Mutational analysis of a nanobody designed against CbpM

The site on the chaperone modulatory protein CbpM from Hyphomicrobiales posed a problem of mixed chemistry. Its largely helical surface interleaved nonpolar side chains, which favor burial, with arginines and aspartates, which are costly to bury without a polar partner. All structures and binding outcomes here were computed, and none was tested by experiment.

Target sequence: MTPTTPPTSSPTSSPTSSPMSQQDFLVHSGIEVVTLEIWLDRQWILPDRTAGDPRFTAMDLARARLIRDLIRDFGVNDEGVGVILHLTDQLYDLRRALTALRDAQAAP

Starting nanobody sequence: EVKLVESGGGLVQPGGSLRLSCAASGSISTILTMGWYRQTPGKQRDLVADISYFGATFYGDSVKGRFTISRDNTKNTVYLQMNSLKPEDTAVYYCYGWVSGRGDYWGQGTQVTVSS

Here is the predicted structure of the unmutated complex.
């Protein structure tokens, strides 16, 4: 099940997460609008903008929690946060590519 | 592959309590954020509460003070203690997990019904 997929829900029973507006995201994340603007400029949070206004998912919210914890609880500087998020994104992309390769090899 | 399995839902009278549990199984990776969302028919899923791997919590305004979220990282399990339940808390509750380097995952949902 892939509830974070922008266009579709997983097929069987579990529903997809609904994207939230920027205002809802600010409420649920607990960060100030100035902070979100900085994080968006740094591409630390990457909302879907294909429909115009930014739309945020549960995964974006979870990512914001990680950023806050790194800064507040562990004192990671901005450069360190950037490296951590980059590595996490590279790992995610690699795992997706490996899944796609496996699925292509299983096709008749 | 990571699976999230909820338990603890059910029918309860107003003012009552329930405790939800959600255990993660499958490949061993750090689950950075775990929590619950809920959905009523015709509405979008809404965040109830979540908790980071490091213990930081967040609660939606409508449940703050009544619900308590906790997690046991050794069991990859998240708990939601729901006290002072109201009919407005009636919903399907979905466990959520964000797994380091794998993306996010959802449980199948457990029905909570608060009715006289």
């Amino acid at each position: 099940m892939t509830p974070t997929t922008p266009p579709t829900s997983s097929p069987t029973s579990s529903p997809t997460s609904s994207p939230m507006s920027q205002q809802d995201f600010l409420v649920h994340s607990g960060i100030e609008v100035v902070t979100l603007e900085i994080w968006l400029d740094r591409q630390w949070i990457l909302p879907d903008r294909t429909a115009g206004d930014p739309r945020f998912t549960a995964m974006d919210l979870a990512r914001a929690r990680l950023i806050r914890d790194l800064i507040r609880d562990f004192g990671v500087n901005d450069e360190g946060v950037g490296v951590i998020l980059h590595l996490t994104d590279q790992l995610y992309d690699l795992r997706r590519a490996l899944t796609a390769l496996r699925d292509a090899q299983a096709a008749p | 592959e990571v699976k999230l399995v909820e338990s603890g839902g059910g029918l309860v009278q107003p003012g009552g309590s329930l405790r939800l549990s959600c255990a993660a199984s499958g490949s061993i990776s750090t689950i950075l954020t775990m929590g619950w969302y809920r959905q009523t028919p015709g509405k979008q899923r809404d965040l109830v509460a979540d908790i980071s791997y490091f213990g930081a919590t967040f609660y939606g305004d409508s449940v703050k003070g009544r619900f308590t979220i906790s997690r046991d990282n050794t069991k990859n399990t998240v708990y939601l203690q729901m006290n002072s339940l109201k009919p407005e808390d009636t919903a399907v509750y979905y466990c959520y997990g964000w797994v380091s380097g794998r993306g996010d995952y959802w449980g199948q949902g457990t029905q909570v019904t608060v009715s006289s």

Residues were numbered sequentially along each chain, without an antibody numbering scheme. Every mutation was in the binder, and each mutant was made from the running best, initially the starting nanobody, and compared with it.

For D104->S in CDR3, the predicted interface was far worse than that of the running best. The aspartate had packed against target M59, whereas the serine mutant had no reliable binding pose. The shorter side chain may have given up that packing, or a role of the carboxylate in shaping the loop.

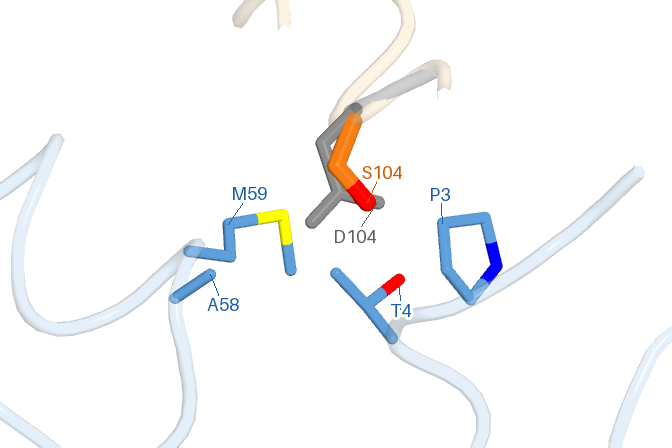
D104->S overlaid on the earlier pose near target A58 and M59, with the old side chain gray, the new one orange and target residues blue. Dashes in these pictures mark polar contacts in a single prediction; the text follows the consensus of the predictions, so the two can differ.

Together, S29->V in CDR1 and G101->S and Y105->E in CDR3 were predicted to disfavor binding strongly, and no dependable pose emerged. Binder S29 and Y105 had made no steady target contact, while G101 had grazed target T88, L91, Y92 and R95. Crowding at 101 was plausible, but the three effects could not be separated.

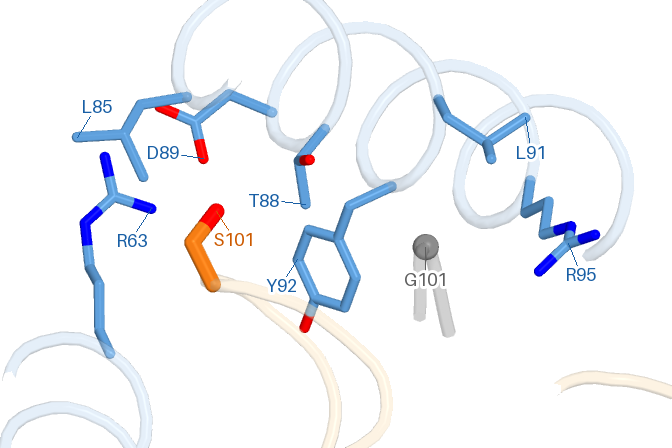
G101->S overlaid on the earlier pose, with target T88, L91, Y92 and R95.

With A56->S in CDR2 and G103->I in CDR3, the binder was expected to bind more strongly. The alanine had only brushed target R68 and D69, whereas the serine hydrogen-bonded to D69 and D73, a natural pairing of hydroxyl and carboxylates. The isoleucine packed on target Y92, which the glycine had scarcely reached. As the pose shifted, binder R102 left the like charge of target R95 and packed on M59, while binder F54 lost its packing on target D69 and binder Y96 its bond to the target A58 backbone. Neither mutation could take sole credit, and both entered the running best.

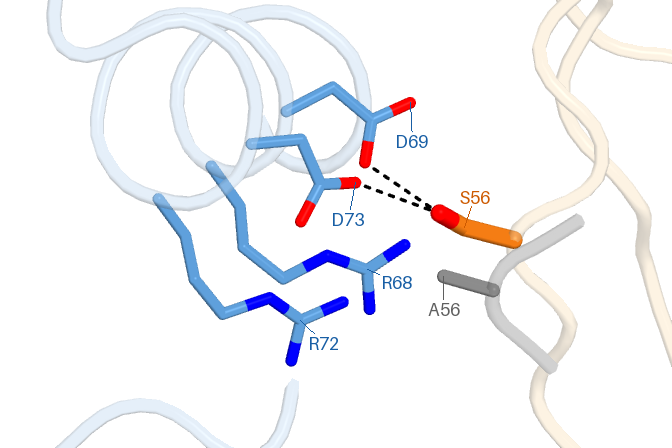
A56->S with target R68, D69, R72 and D73.

The modelled interface for S100->W in CDR3 was better than that of the running best. The serine had made only glancing contact with target T88 and Y92. In a shifted pose, the tryptophan packed on target L66, L85, T88 and Y92 and hydrogen-bonded to D89. An indole, with its broad face and NH donor, seemed well matched to this mostly nonpolar patch with an acidic edge. The mutation was kept.

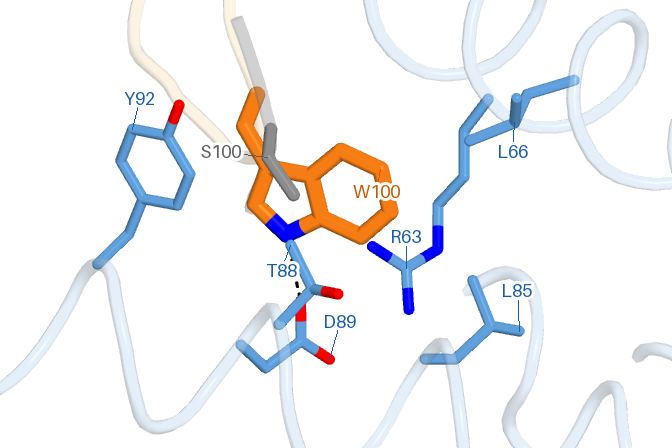
S100->W with target L66, L85, T88, D89 and Y92.

I103->G, a return to the starting residue, was predicted to favor binding. Packing on target Y92 gave way to faint contact with M59 and Y92, and the pose moved again. Binder V99 lost its packing on target Y92, and W100 left target L66 and L85 but gained a hydrogen bond to T88. Binder F54 and Y96 recovered their contacts with target D69 and the A58 backbone. Glycine apparently let the binder settle more favorably, at least with tryptophan at 100, and this mutant became the running best.

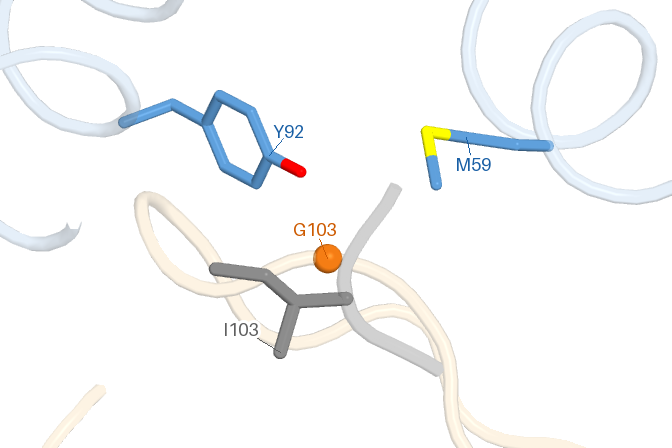
I103->G with target M59 and Y92.

Carrying S56->G, the binder was expected to bind far less strongly. The hydroxyl that had bonded to target D69 and D73 was gone, and no credible pose remained. Since alanine had supported a pose in the starting design, glycine's added flexibility may have compounded the loss of these bonds.

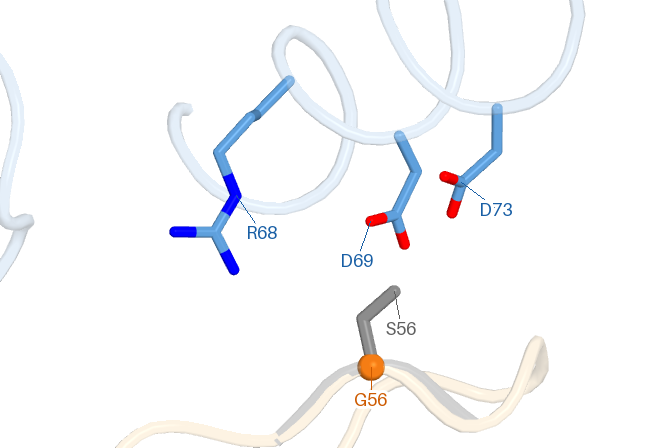
S56->G overlaid on the earlier pose, with target R68, D69 and D73.

For F58->W in CDR2 with Y96->F and R102->W in CDR3, the computed interface was much poorer than that of the running best, with no trustworthy pose. Binder F58 had packed on target H28 and R65, Y96 had packed on target A58 and bonded to its backbone, and R102 again lay against target R95. Phenylalanine at 96 lacked the tyrosine hydroxyl, a possible cause that this triple mutant did not isolate.

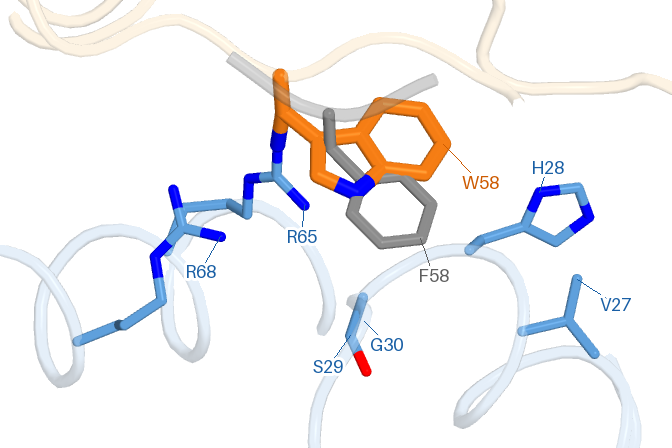
F58->W with target V27, H28, R65 and R68.

Y96->D alone was predicted to disfavor binding strongly, and the complex could not be modelled with confidence. Aspartate lacked both the ring that had packed on target A58 and the reach to replace the backbone hydrogen bond. A charge beside that small nonpolar residue was probably a further liability.

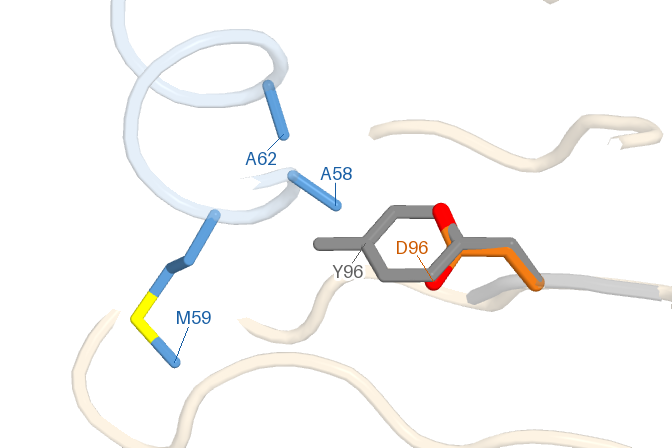
Y96->D overlaid on the earlier pose, with target A58, M59 and A62.

With F54->Y in CDR2 and W98->D and G101->Q in CDR3, the binder was expected to bind much more weakly, and its placement became uncertain. Binder F54 had rested on target D69 and F74, W98 had spanned target M59, A62, R63 and L66, and G101 had skimmed the surface around target L91. Exchanging a broad indole for a small charged group was an obvious suspect, although either other mutation could have contributed.

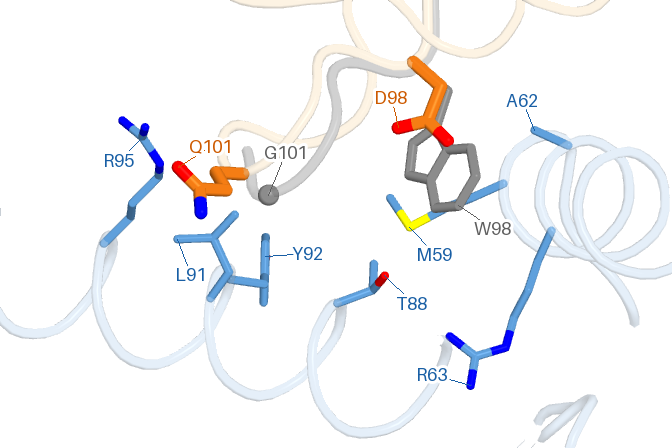
W98->D and G101->Q overlaid on the earlier pose, with target M59, A62, R63, T88, L91, Y92 and R95.

The predicted interface for G101->W was far worse than that of the running best. Glycine had lain lightly against target T88, L91, Y92 and R95, and the tryptophan mutant found no settled pose. Sparse contact therefore did not imply spare room. The loop may have needed a close approach here, or a backbone conformation that favored glycine.

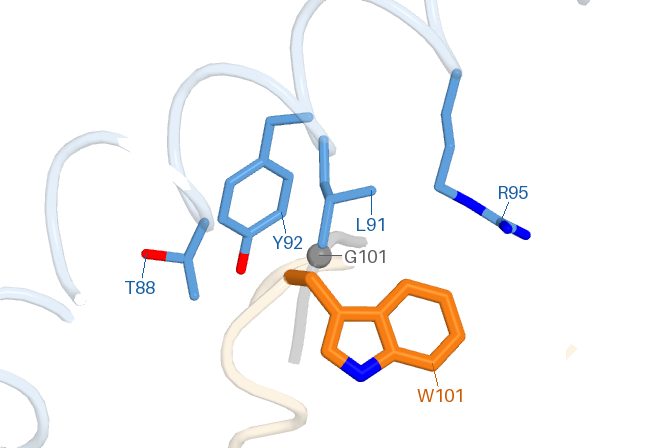
G101->W with target T88, L91, Y92 and R95.

The combination of F58->Q, G101->E and R102->Y was computed to disfavor binding heavily, leaving no reliable pose. It removed the ring that had packed on target H28 and R65 and again placed a side chain at 101. Neither an acid near target R95 nor removal of the like charge at binder 102 was enough to compensate.

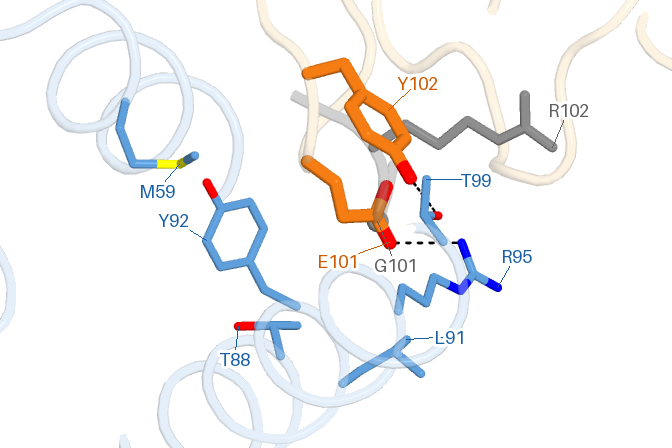
G101->E and R102->Y with target M59, L91, Y92 and R95.

With Y105->T in CDR3, the binder was expected to bind about as strongly as before. Neither tyrosine nor threonine made steady contact with the target, which probably explained the tolerance. The running best retained tyrosine.

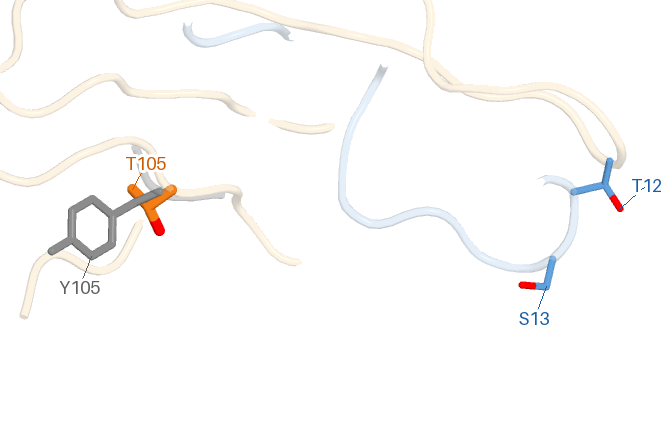
Y105->T with target T12 and S13.

For D104->H, the modelled interface was far inferior to that of the running best. The aspartate had packed on target M59, and the histidine mutant had no dependable pose. A smaller and a larger residue had now both fared badly, suggesting a need for aspartate's shape or charge that this packing did not fully explain.

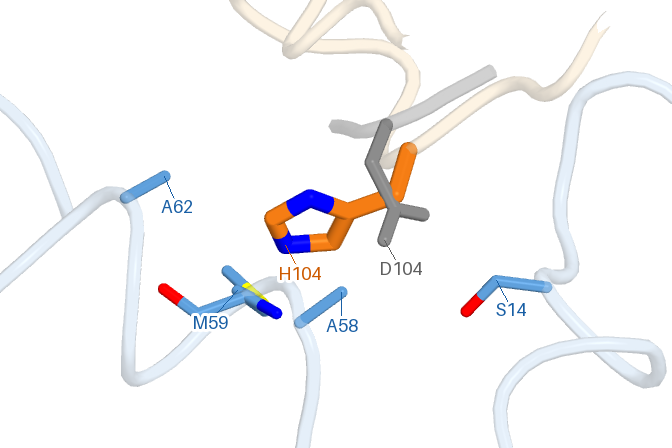
D104->H with target A58, M59 and A62.

F58->Y, Y96->S and R102->H were together predicted to disfavor binding strongly, and no convincing pose was found. Tyrosine preserved a ring for target H28 and R65, and histidine reduced the positive charge beside target R95. Serine at 96, however, was probably too short to reproduce the contacts with target A58. This agreed with the single aspartate mutant without establishing the cause.

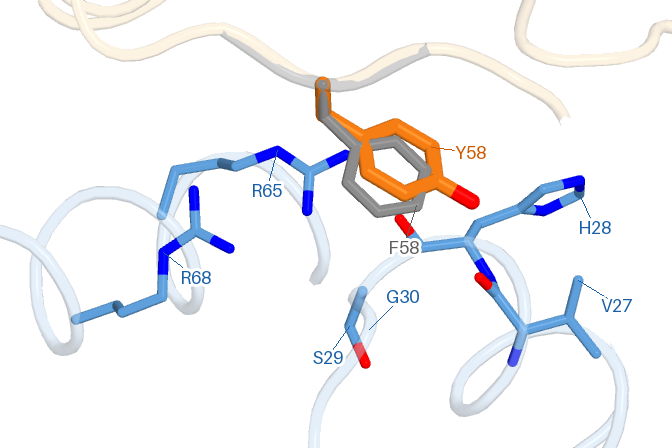
F58->Y overlaid on the earlier pose, with target V27, H28, R65 and R68.

Carrying D50->T in CDR2, the binder was expected to bind far less strongly. The aspartate had packed against target R65 and formed a salt bridge with it, while the threonine mutant lacked a reliable pose. A neutral side chain presumably left the arginine's charge uncompensated in the interface.

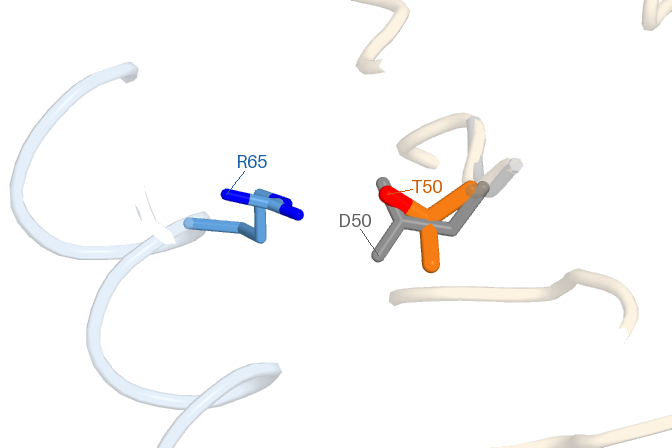
D50->T overlaid on the earlier pose, with target R65.

For S52->R and T57->W in CDR2 with G101->I, the computed interface was much worse than that of the running best, and the pose was unresolved. Binder S52 had hydrogen-bonded to target D69, T57 had made no steady contact, and G101 had lain close to target L91. Arginine could in principle pair with D69, but all three mutations added bulk, and any might have obstructed the fit.

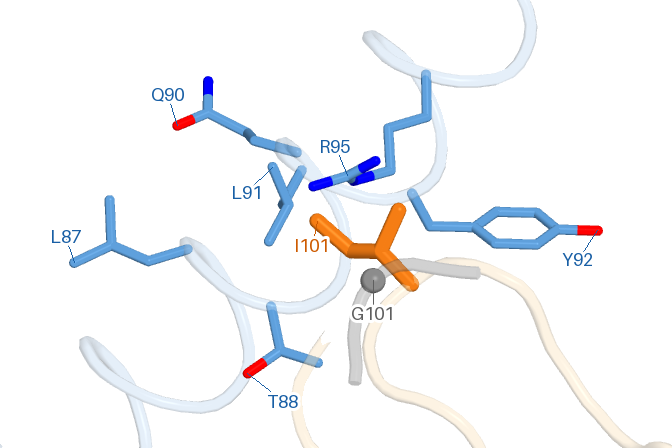
G101->I overlaid on the earlier pose, with target T88, L91, Y92 and R95.

S56->L was predicted to disfavor binding strongly, with no credible pose. The leucine side chain could not replace the serine's hydrogen bonds to target D69 and D73, and it probably crowded the carboxylates or shielded them from water. Taken with the glycine mutant, this pointed to a preference for a small hydrogen-bond donor.

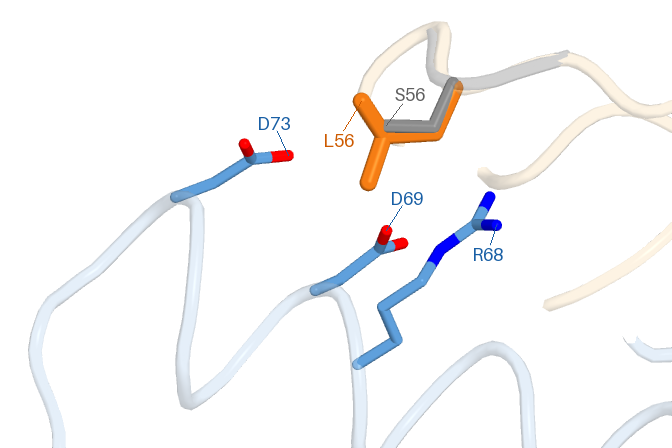
S56->L overlaid on the earlier pose, with target R68, D69 and D73.

With S56->I, Y96->D and G103->E, the binder was expected to bind much more weakly and could not be placed reliably. The side chains that had bonded to target D69, D73 and the A58 backbone were removed, and a charge replaced the glycine near target M59 and Y92. Y96->D had been damaging alone, so little could be inferred about the other mutations.

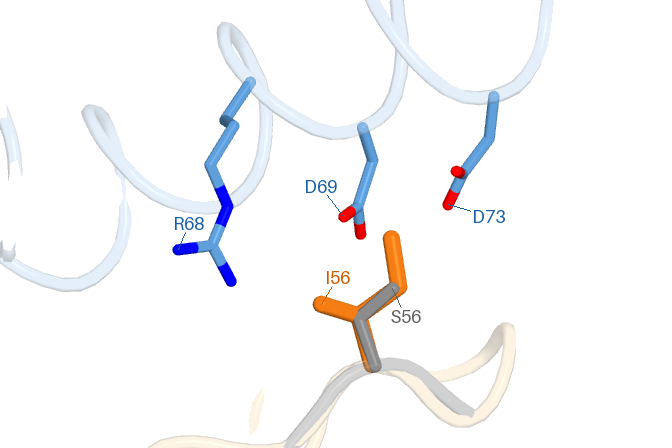
S56->I overlaid on the earlier pose, with target R68, D69 and D73.

For F58->W, W100->H and R102->G, the predicted interface was better than that of the running best. Tryptophan at 58 kept the packing on target H28 and R65 and added a hydrogen bond to the H28 backbone. Histidine at 100 preserved the packing and hydrogen bond with target T88, and its backbone bonded to target R95. Glycine at 102 only brushed target Y92 and R95, removing a like-charge pairing. All three were kept, with no way to apportion the gain. Their success suggested that F58->W had not by itself undone the earlier triple mutant containing it.

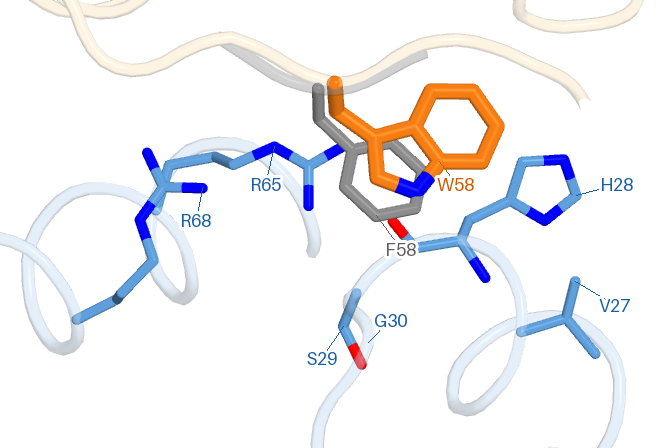
F58->W with target V27, H28, R65 and R68.

This mutant was the best overall, differing from the start by A56->S, F58->W, S100->H and R102->G. Its predicted interface was far better than the starting one, although modelled with only moderate confidence.

Final nanobody sequence: EVKLVESGGGLVQPGGSLRLSCAASGSISTILTMGWYRQTPGKQRDLVADISYFGSTWYGDSVKGRFTISRDNTKNTVYLQMNSLKPEDTAVYYCYGWVHGGGDYWGQGTQVTVSS

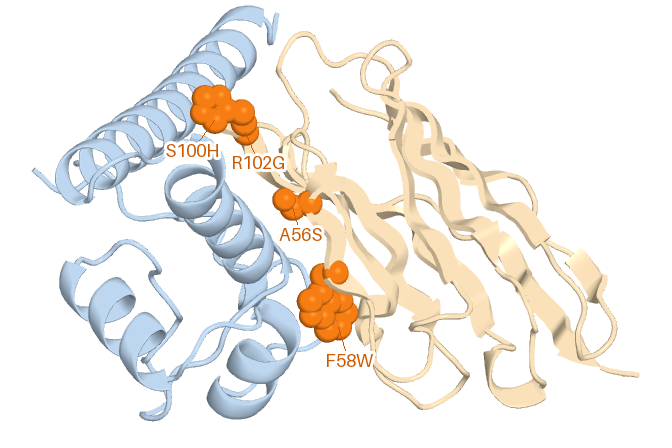
The final complex, with the target pale blue, the binder pale orange and side chains differing from the start as orange spheres.

The predictions favored a binder that met the target's charges with compact polar groups and covered neighboring surfaces with rings. In CDR2, this meant an acid at 50 for target R65, small hydroxyl donors at 52 and 56 for the acidic patch around target D69 and D73, and aromatics at 54 and 58 for target F74 and H28, respectively. In CDR3, it meant tyrosine at 96 for target A58, tryptophan at 98 across target M59, A62, R63 and L66, a hydrogen-bonding ring at 100 for target T88, and aspartate at 104 beside target M59. Single mutants supported the preferences at 50, 56, 96, 100 and 104, while those at 52, 54, 58 and 98 rested on contacts and combined mutations.

The predictions also favored glycine at binder 101 and 103, and possibly at 102, where the loop ran past target Y92 and R95. They argued against bulk at 101, a large nonpolar group at 56, and loss of D50, Y96 or D104, and more tentatively against a positive charge beside target R95.